The target is an HTH arsR-type domain-containing protein from Alphaproteobacteria.

Target sequence: MQKLFKALASEPRRRILSYLAAEPLTVGEIADNFEMTLPSISRHLALLKEAGLVREQKRGQYVLYSLAKERLADQLYEFLAPFCPDAQRITDERGRKGGRSKARALN

Starting nanobody, numbered sequentially along the chain: QVQLVESGGGLVQVGGSLRLSCVVSGSLTNSDVMGWYRQAPGKRREMVADILYRGRTYYAGSVKGRFTISRDNAKKTSYLQMNNVKPEDTGVYYCRLDDDEEYWGQGTQVTVSS

In silico complex, binder last:
């Protein structure tokens, strides 16, 4: 959770995430949307990867970065759970494909 | 359930052309990547071409200028146009869909005869 908020605190990193939300990109393609150097973009991507927000895939002679959508959603749901009365139902609905809805018969 | 079905493989003469198709049954997302990979006997599966939902393409160096990948999002289909084929293009060609998970077709054999 600490790494997530640290990663999101940076405007350049939030912009990188918004570009990756539209489609996967290479480092060069990300850099083309900024007035930052390639090493600076690479440093931001390393921090996003460490926070679990992006995936890095080697595809032949190039590397493709994409959002780790499932990880991001899981981390946000964990953070929101104390503030949402139905957080357990939301978590259960995300996991329903596994057939776990009956485990909630408590009363 | 996502399933990928390739078609269009077969025998082709050196210098000839062949078109492969891959139909996806299931849902697509705006961030998916469709691709074609190939495997020759005794070798690792290698990337041939990728195409993003919005049409951006990437090619292996060995096929650039000879192969063209395209996609029709309404038909959930990707195409690999293989022109000026060479003996080294022989192998099993696999369709790939990369989303949150990685999906592969069963493969279609392409054999280039001299």
């Amino acid at each position: 959770m600490q790494k997530l908020f640290k990663a999101l605190a940076s405007e350049p990193r939030r912009r990188i995430l918004s570009y990756l939300a539209a489609e996967p990109l290479t480092v060069g393609e990300i850099a083309d949307n900024f007035e930052m150097t390639l090493p600076s973009i690479s440093r931001h991507l390393a921090l996003l990867k460490e926070a679990g927000l992006v995936r890095e895939q080697k595809r032949g002679q190039y590397v493709l970065y994409s959002l780790a959508k499932e990880r991001l959603a899981d981390q946000l749901y964990e953070f929101l759970a104390p503030f949402c009365p139905d957080a357990q139902r939301i978590t259960d609905e995300r996991g329903r494909k596994g057939g776990r809805s009956k485990a909630r018969a408590l009363n | 359930q996502v399933q990928l079905v390739e078609s269009g493989g077969g025998l082709v003469q050196v210098g000839g052309s062949l078109r492969l198709s891959c139909v996806v049954s299931g849902s697509l997302t705006n961030s998916d990547v469709m691709g074609w990979y190939r495997q020759a006997p005794g070798k690792r599966r290698e990337m041939v071409a990728d195409i993003l939902y919005r049409g951006r393409t990437y090619y292996a160096g060995s096929v650039k200028g000879r192969f063209t990948i395209s996609r029709d999002n309404a038909k959930k289909t990707s195409y690999l146009q293989m022109n000026n084929v060479k003996p080294e293009d022989t192998g099993v060609y696999y369709c790939r869909l990369d989303d949150d998970e990685e999906y592969w077709g069963q493969g279609t054999q392409v054999t280039v005869s001299s």

Every structure and binding effect described here is a computational prediction, not a measurement.

Q: Consider S31N with D99S, made in the starting design, our first template. In the binder, Ser31 (CDR1) hydrogen-bonds to target Lys69, and the backbone of Asp99 (CDR3) to target Arg55. Does the pair raise, lower, or preserve predicted binding?

A: It roughly preserves it, so the template stays. In a shifted pose, Asn31 rests against Lys69 and bonds to the target's Leu67 backbone. Ser99 keeps the Arg55 bond, which needs no particular side chain.

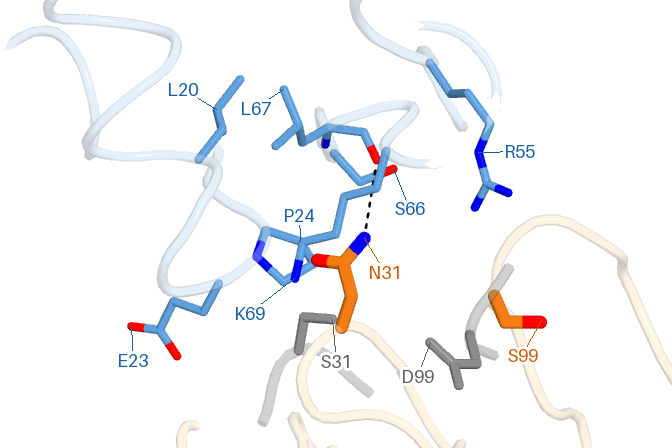
S31N and D99S near target Arg55, Leu67 and Lys69, with old side chains gray, new ones orange and target residues blue. Only one of the repeated predictions is pictured each time, with dashes for its possible hydrogen bonds; the text counts only contacts that most of the models share.

Q: Leu52 in CDR2 packs against target Glu23 and Pro24. Should L52V be considered a gain-of-binding variant?

A: No, predicted binding is about neutral, and the template is unchanged. The shorter valine reaches only Pro24, but the pose moves and binder Val33 meets target Arg59 and Leu64, perhaps compensating.

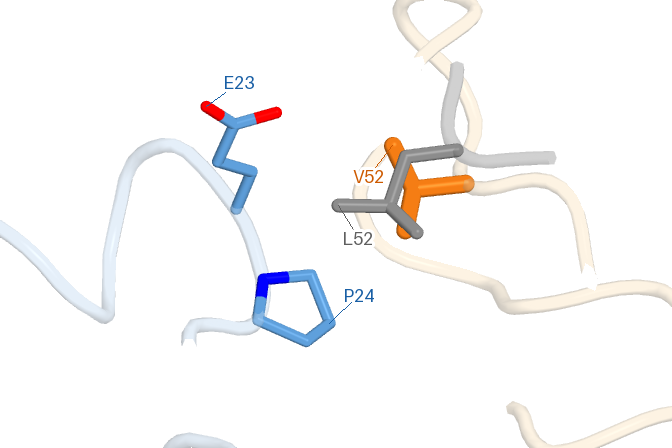
L52V beside target Glu23 and Pro24.

Q: What does L52F, replacing the same leucine over target Glu23 and Pro24, do to the strength of the complex?

A: It is predicted to strengthen it, and this variant becomes the template. Phe52 spans target Pro24 and Leu64, while binder Arg56 gains a hydrogen bond to the Pro24 backbone. The larger ring probably covers this nonpolar patch better than leucine or valine.

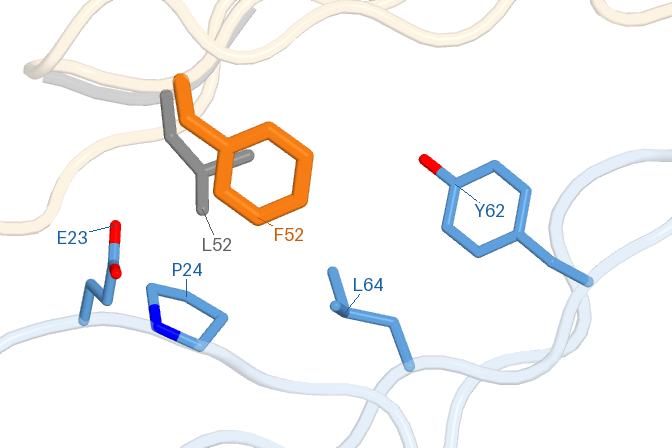
L52F among target Glu23, Pro24, Tyr62 and Leu64.

Q: Tyr58 in CDR2 hydrogen-bonds to target Glu29 and leans on target Tyr62. Does Y58D make this nanobody a better binder?

A: No, a far worse one by prediction, with no reliable pose. Aspartate likely forfeits the aromatic packing and brings a negative charge toward Glu29.

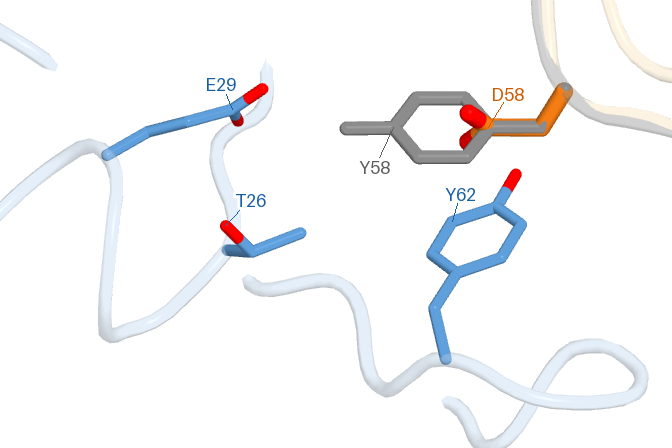
Y58D laid onto the template's pose, near target Thr26, Glu29 and Tyr62.

Q: Consider D50N in CDR2, where Asp50 forms a salt bridge with target Arg59 and a hydrogen bond with target Tyr62. Does it raise, lower, or preserve binding?

A: It lowers predicted binding sharply, and the model cannot place the binder with confidence. Asparagine has nearly the same shape and can still hydrogen-bond, so the missing charge is the likely cause.

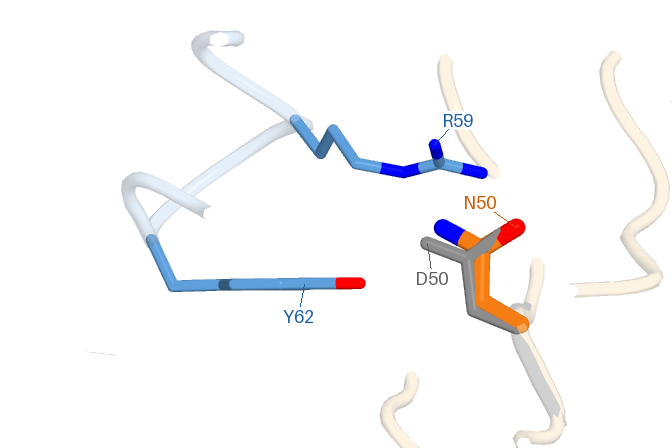
D50N laid onto the template's pose, beside target Arg59 and Tyr62.

Q: Asp98 in CDR3 also pairs with target Arg59, and hydrogen-bonds to target Gln57. Should D98H be considered a gain-of-binding variant?

A: No, it is predicted to lose heavily, and no dependable pose emerges. Histidine is bulkier and mostly neutral, presumably a poor substitute for an acid facing arginine.

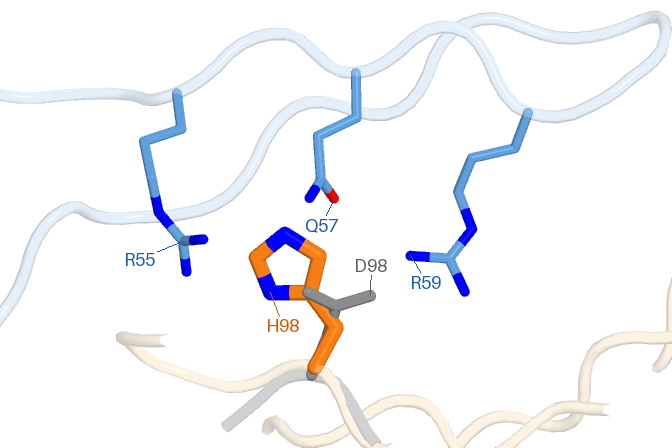
D98H laid onto the template's pose, near target Arg55, Gln57 and Arg59.

Q: Phe52 covers target Pro24 and Leu64. Asp100 in CDR3 bonds through its backbone to target Arg55 and lies near the like-charged target Glu70. What do F52L and D100Y together do to the strength of the complex?

A: They weaken it in the model. Leu52 returns to Glu23 and Pro24, giving up Leu64, and Tyr100 lies against Glu70. Undoing the earlier phenylalanine gain could account for the loss, so the tyrosine's own effect is unclear.

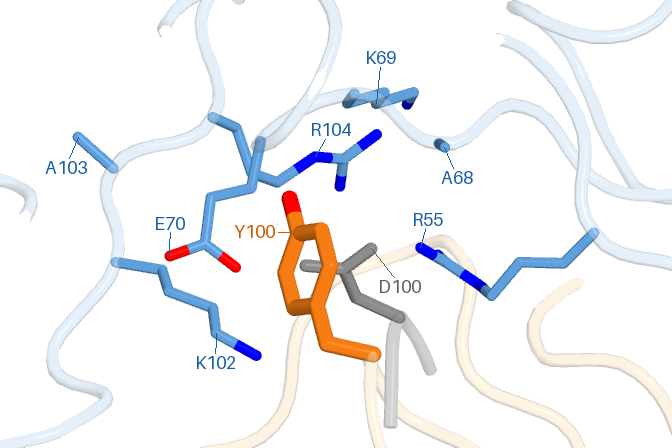
D100Y near target Arg55, Ala68, Lys69 and Glu70.

Q: Does D100L alone, replacing that aspartate by target Arg55 and Glu70, make for a better binder?

A: No, a worse one is predicted, with an uncertain pose. Removing the apparent repulsion from Glu70 brings no net benefit, possibly because a hydrophobic side chain suits these charged surroundings poorly.

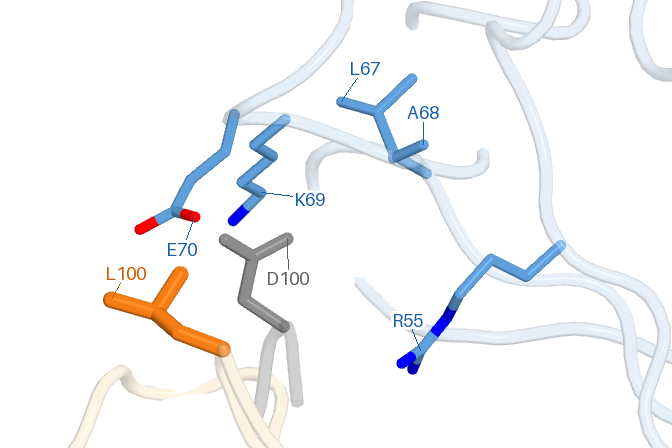
D100L near target Arg55, Lys69 and Glu70.

Q: Consider R56Q in CDR2. Arg56 forms salt bridges with target Glu23 and Glu29, packs along Glu29 and bonds to the target's Pro24 backbone. Does the mutation raise, lower, or preserve binding?

A: It greatly lowers predicted binding and leaves no convincing pose. Neutral glutamine cannot form either salt bridge, which suggests that this acidic patch needs a positive partner.

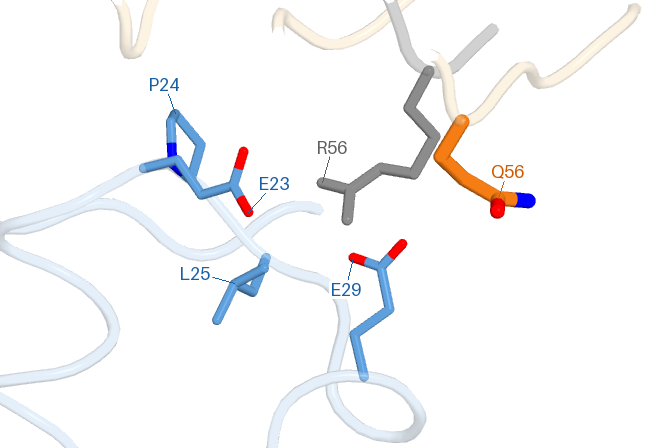
R56Q near target Glu23, Pro24, Leu25 and Glu29.

Q: Asp50 holds target Arg59 and Tyr62, while Arg54, also in CDR2, only grazes target Ala22 and Glu23. Should D50N with R54G be considered a gain-of-binding variant?

A: No, the computed loss is large, and the pose is again unresolved. D50N does comparable damage alone, so we learn little about Gly54 except that it offers no rescue.

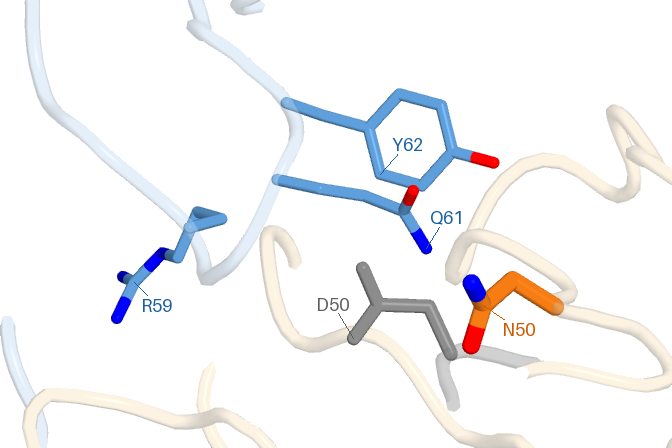
D50N near target Arg59, Gln61 and Tyr62.

Q: Arg56 engages target Glu23, Pro24 and Glu29, and Glu102 in CDR3 just brushes target Gln57. What do R56K and E102D do to the strength of the complex?

A: They are predicted to strengthen it, and both enter the template. Lys56 keeps the Glu29 salt bridge and packing, though not the other contacts, and Asp102 lightly touches target Arg55 and Gln57. Binder Asp98 gains a salt bridge with Arg55, and framework Met47 settles against target Arg59. These adjustments may explain the gain, but neither mutation can be credited separately.

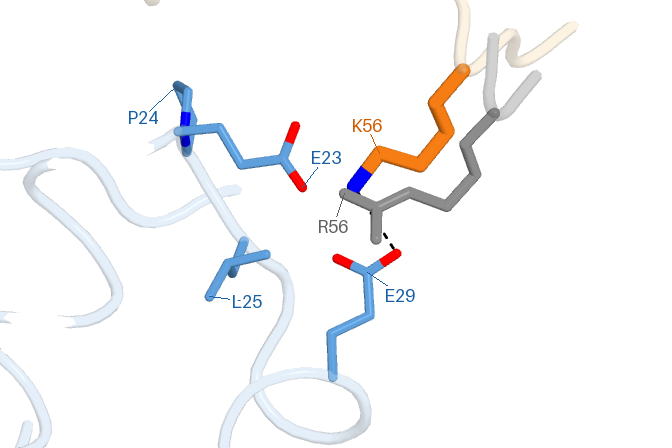
R56K near target Glu23, Pro24, Leu25 and Glu29.

Q: Asp98 now forms salt bridges with both target Arg55 and Arg59. Does D98I make this nanobody a better binder?

A: No, it is expected to be much worse, and no trustworthy pose is found. Isoleucine, like histidine, lacks the negative charge these arginines seem to require.

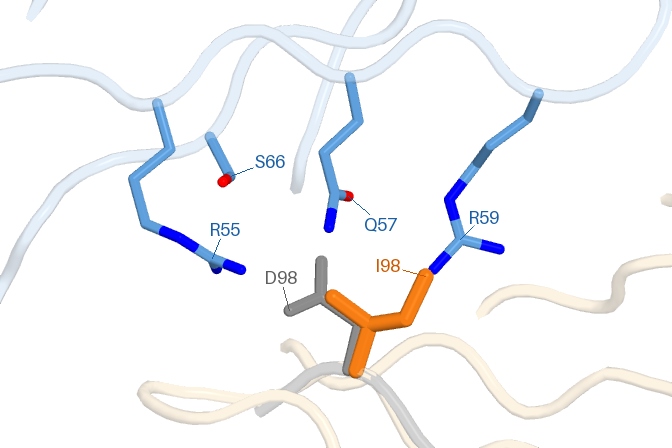
D98I laid onto the template's pose, near target Arg55, Gln57 and Arg59.

Q: Consider D99N, at a CDR3 position with no consistent target contact in the current template. Does it raise, lower, or preserve binding?

A: It lowers predicted binding. Asn99 makes a backbone bond to target Arg55, but binder Arg54 and Asp100 lose bonds to the backbones of target Ala22 and Lys69, and binder Arg96 stops packing against target Arg59. Since serine was tolerated here in an earlier pair, the cause may be a subtle loop rearrangement rather than charge alone.

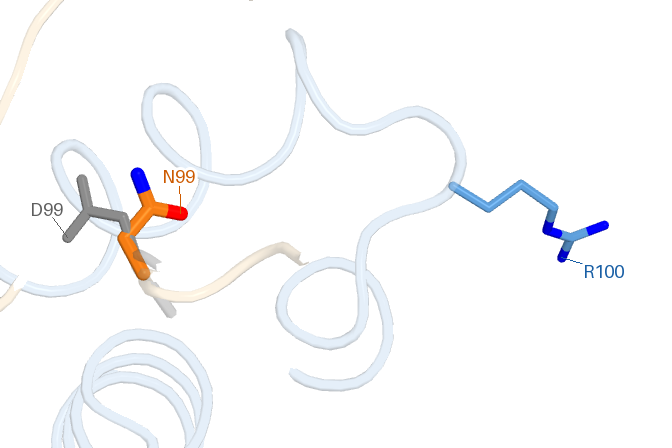
D99N with target Arg100.

Q: Tyr103 in CDR3 makes no lasting contact with the target. Should Y103D be considered a gain-of-binding variant?

A: No, it loses a great deal of predicted binding. Asp103 also stays clear of the target, yet the pose shifts, and binder Ser31, Val33 and Arg54 let go of target Lys69, Pro24 and Ala22, respectively. Direct contacts at 103 cannot explain this; the tyrosine may support the shape of CDR3.

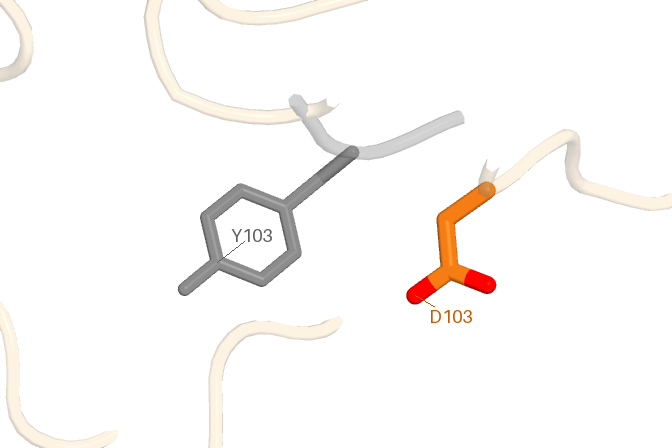
Y103D with the old binder laid onto the new pose, and no target residue close enough to draw.

Q: Ser27 in CDR1 likewise has no regular partner on the target. What does S27Y do to the strength of the complex?

A: Nothing notable is predicted, and the template stays. Tyr27 finds no stable contact either, so the added ring apparently goes unused.

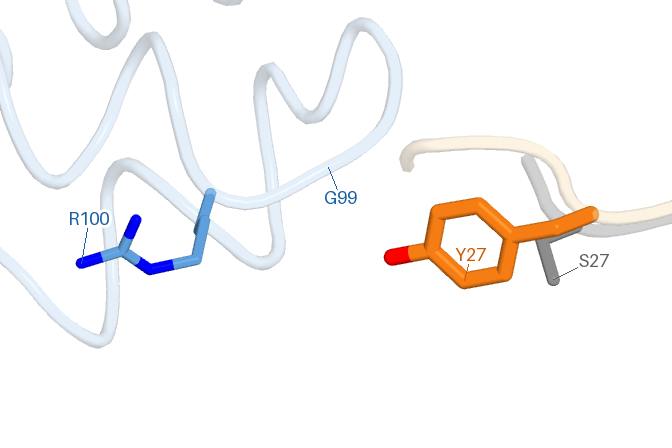
S27Y with target Gly99 and Arg100.

Q: Ser31 in CDR1 hydrogen-bonds to target Lys69. Does S31T make this nanobody a better binder?

A: Yes, the model says it does, and the mutation is kept. Thr31 retains the Lys69 bond. Binder Phe52 and Lys56 both reach target Glu23, and Met47 meets target Tyr62, although some packing is lost, including binder Val33 against target Pro24. Threonine's extra methyl may steady CDR1 while preserving the hydroxyl.

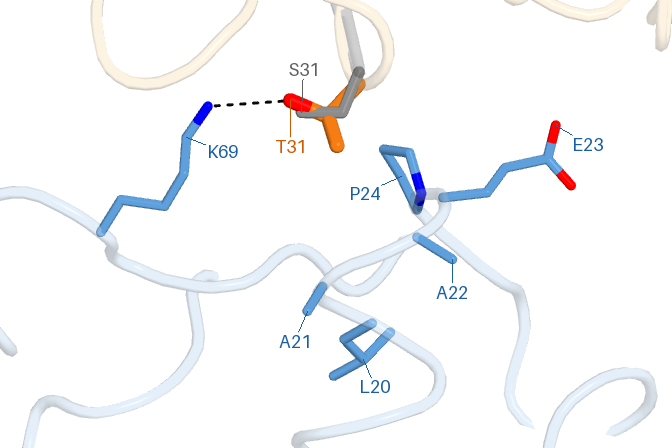
S31T near target Ala21, Ala22, Glu23, Pro24 and Lys69.

The best design overall carries S31T, L52F, R56K and E102D. It is predicted to bind far better than the starting nanobody, with moderate confidence in the modelled interface.

Final sequence: QVQLVESGGGLVQVGGSLRLSCVVSGSLTNTDVMGWYRQAPGKRREMVADIFYRGKTYYAGSVKGRFTISRDNAKKTSYLQMNNVKPEDTGVYYCRLDDDEDYWGQGTQVTVSS

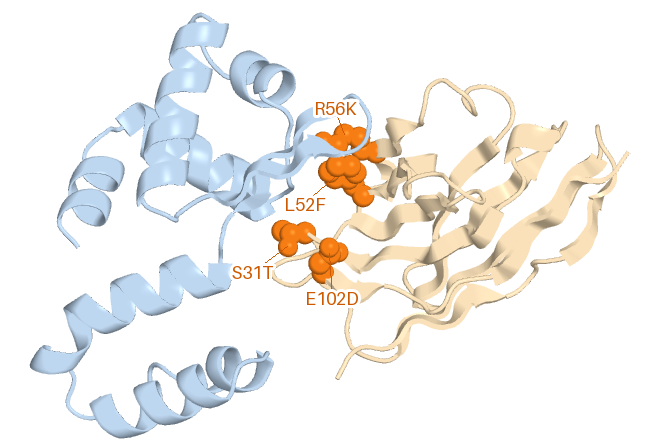
The whole final complex, with the target pale blue, the binder pale orange and the side chains that differ from the start as orange spheres.

For this target, the predictions favor matched charges around a small nonpolar patch. The binder needs acids at 50 and 98 to meet target Arg59, with 98 also reaching Arg55, and a positive side chain at 56 for target Glu23 and Glu29. Phenylalanine at 52 covers target Pro24 and Leu64, tyrosine at 58 engages target Glu29 and Tyr62, and framework Met47 packs alongside Arg59 and Tyr62. A small hydroxyl side chain at 31, preferably threonine, serves target Lys69.

The predictions argue against removing the charge at binder positions 50, 56 or 98, and against aspartate at 58, asparagine at 99 or leucine at 100. They also favor keeping Tyr103, which appears to matter without holding the target itself.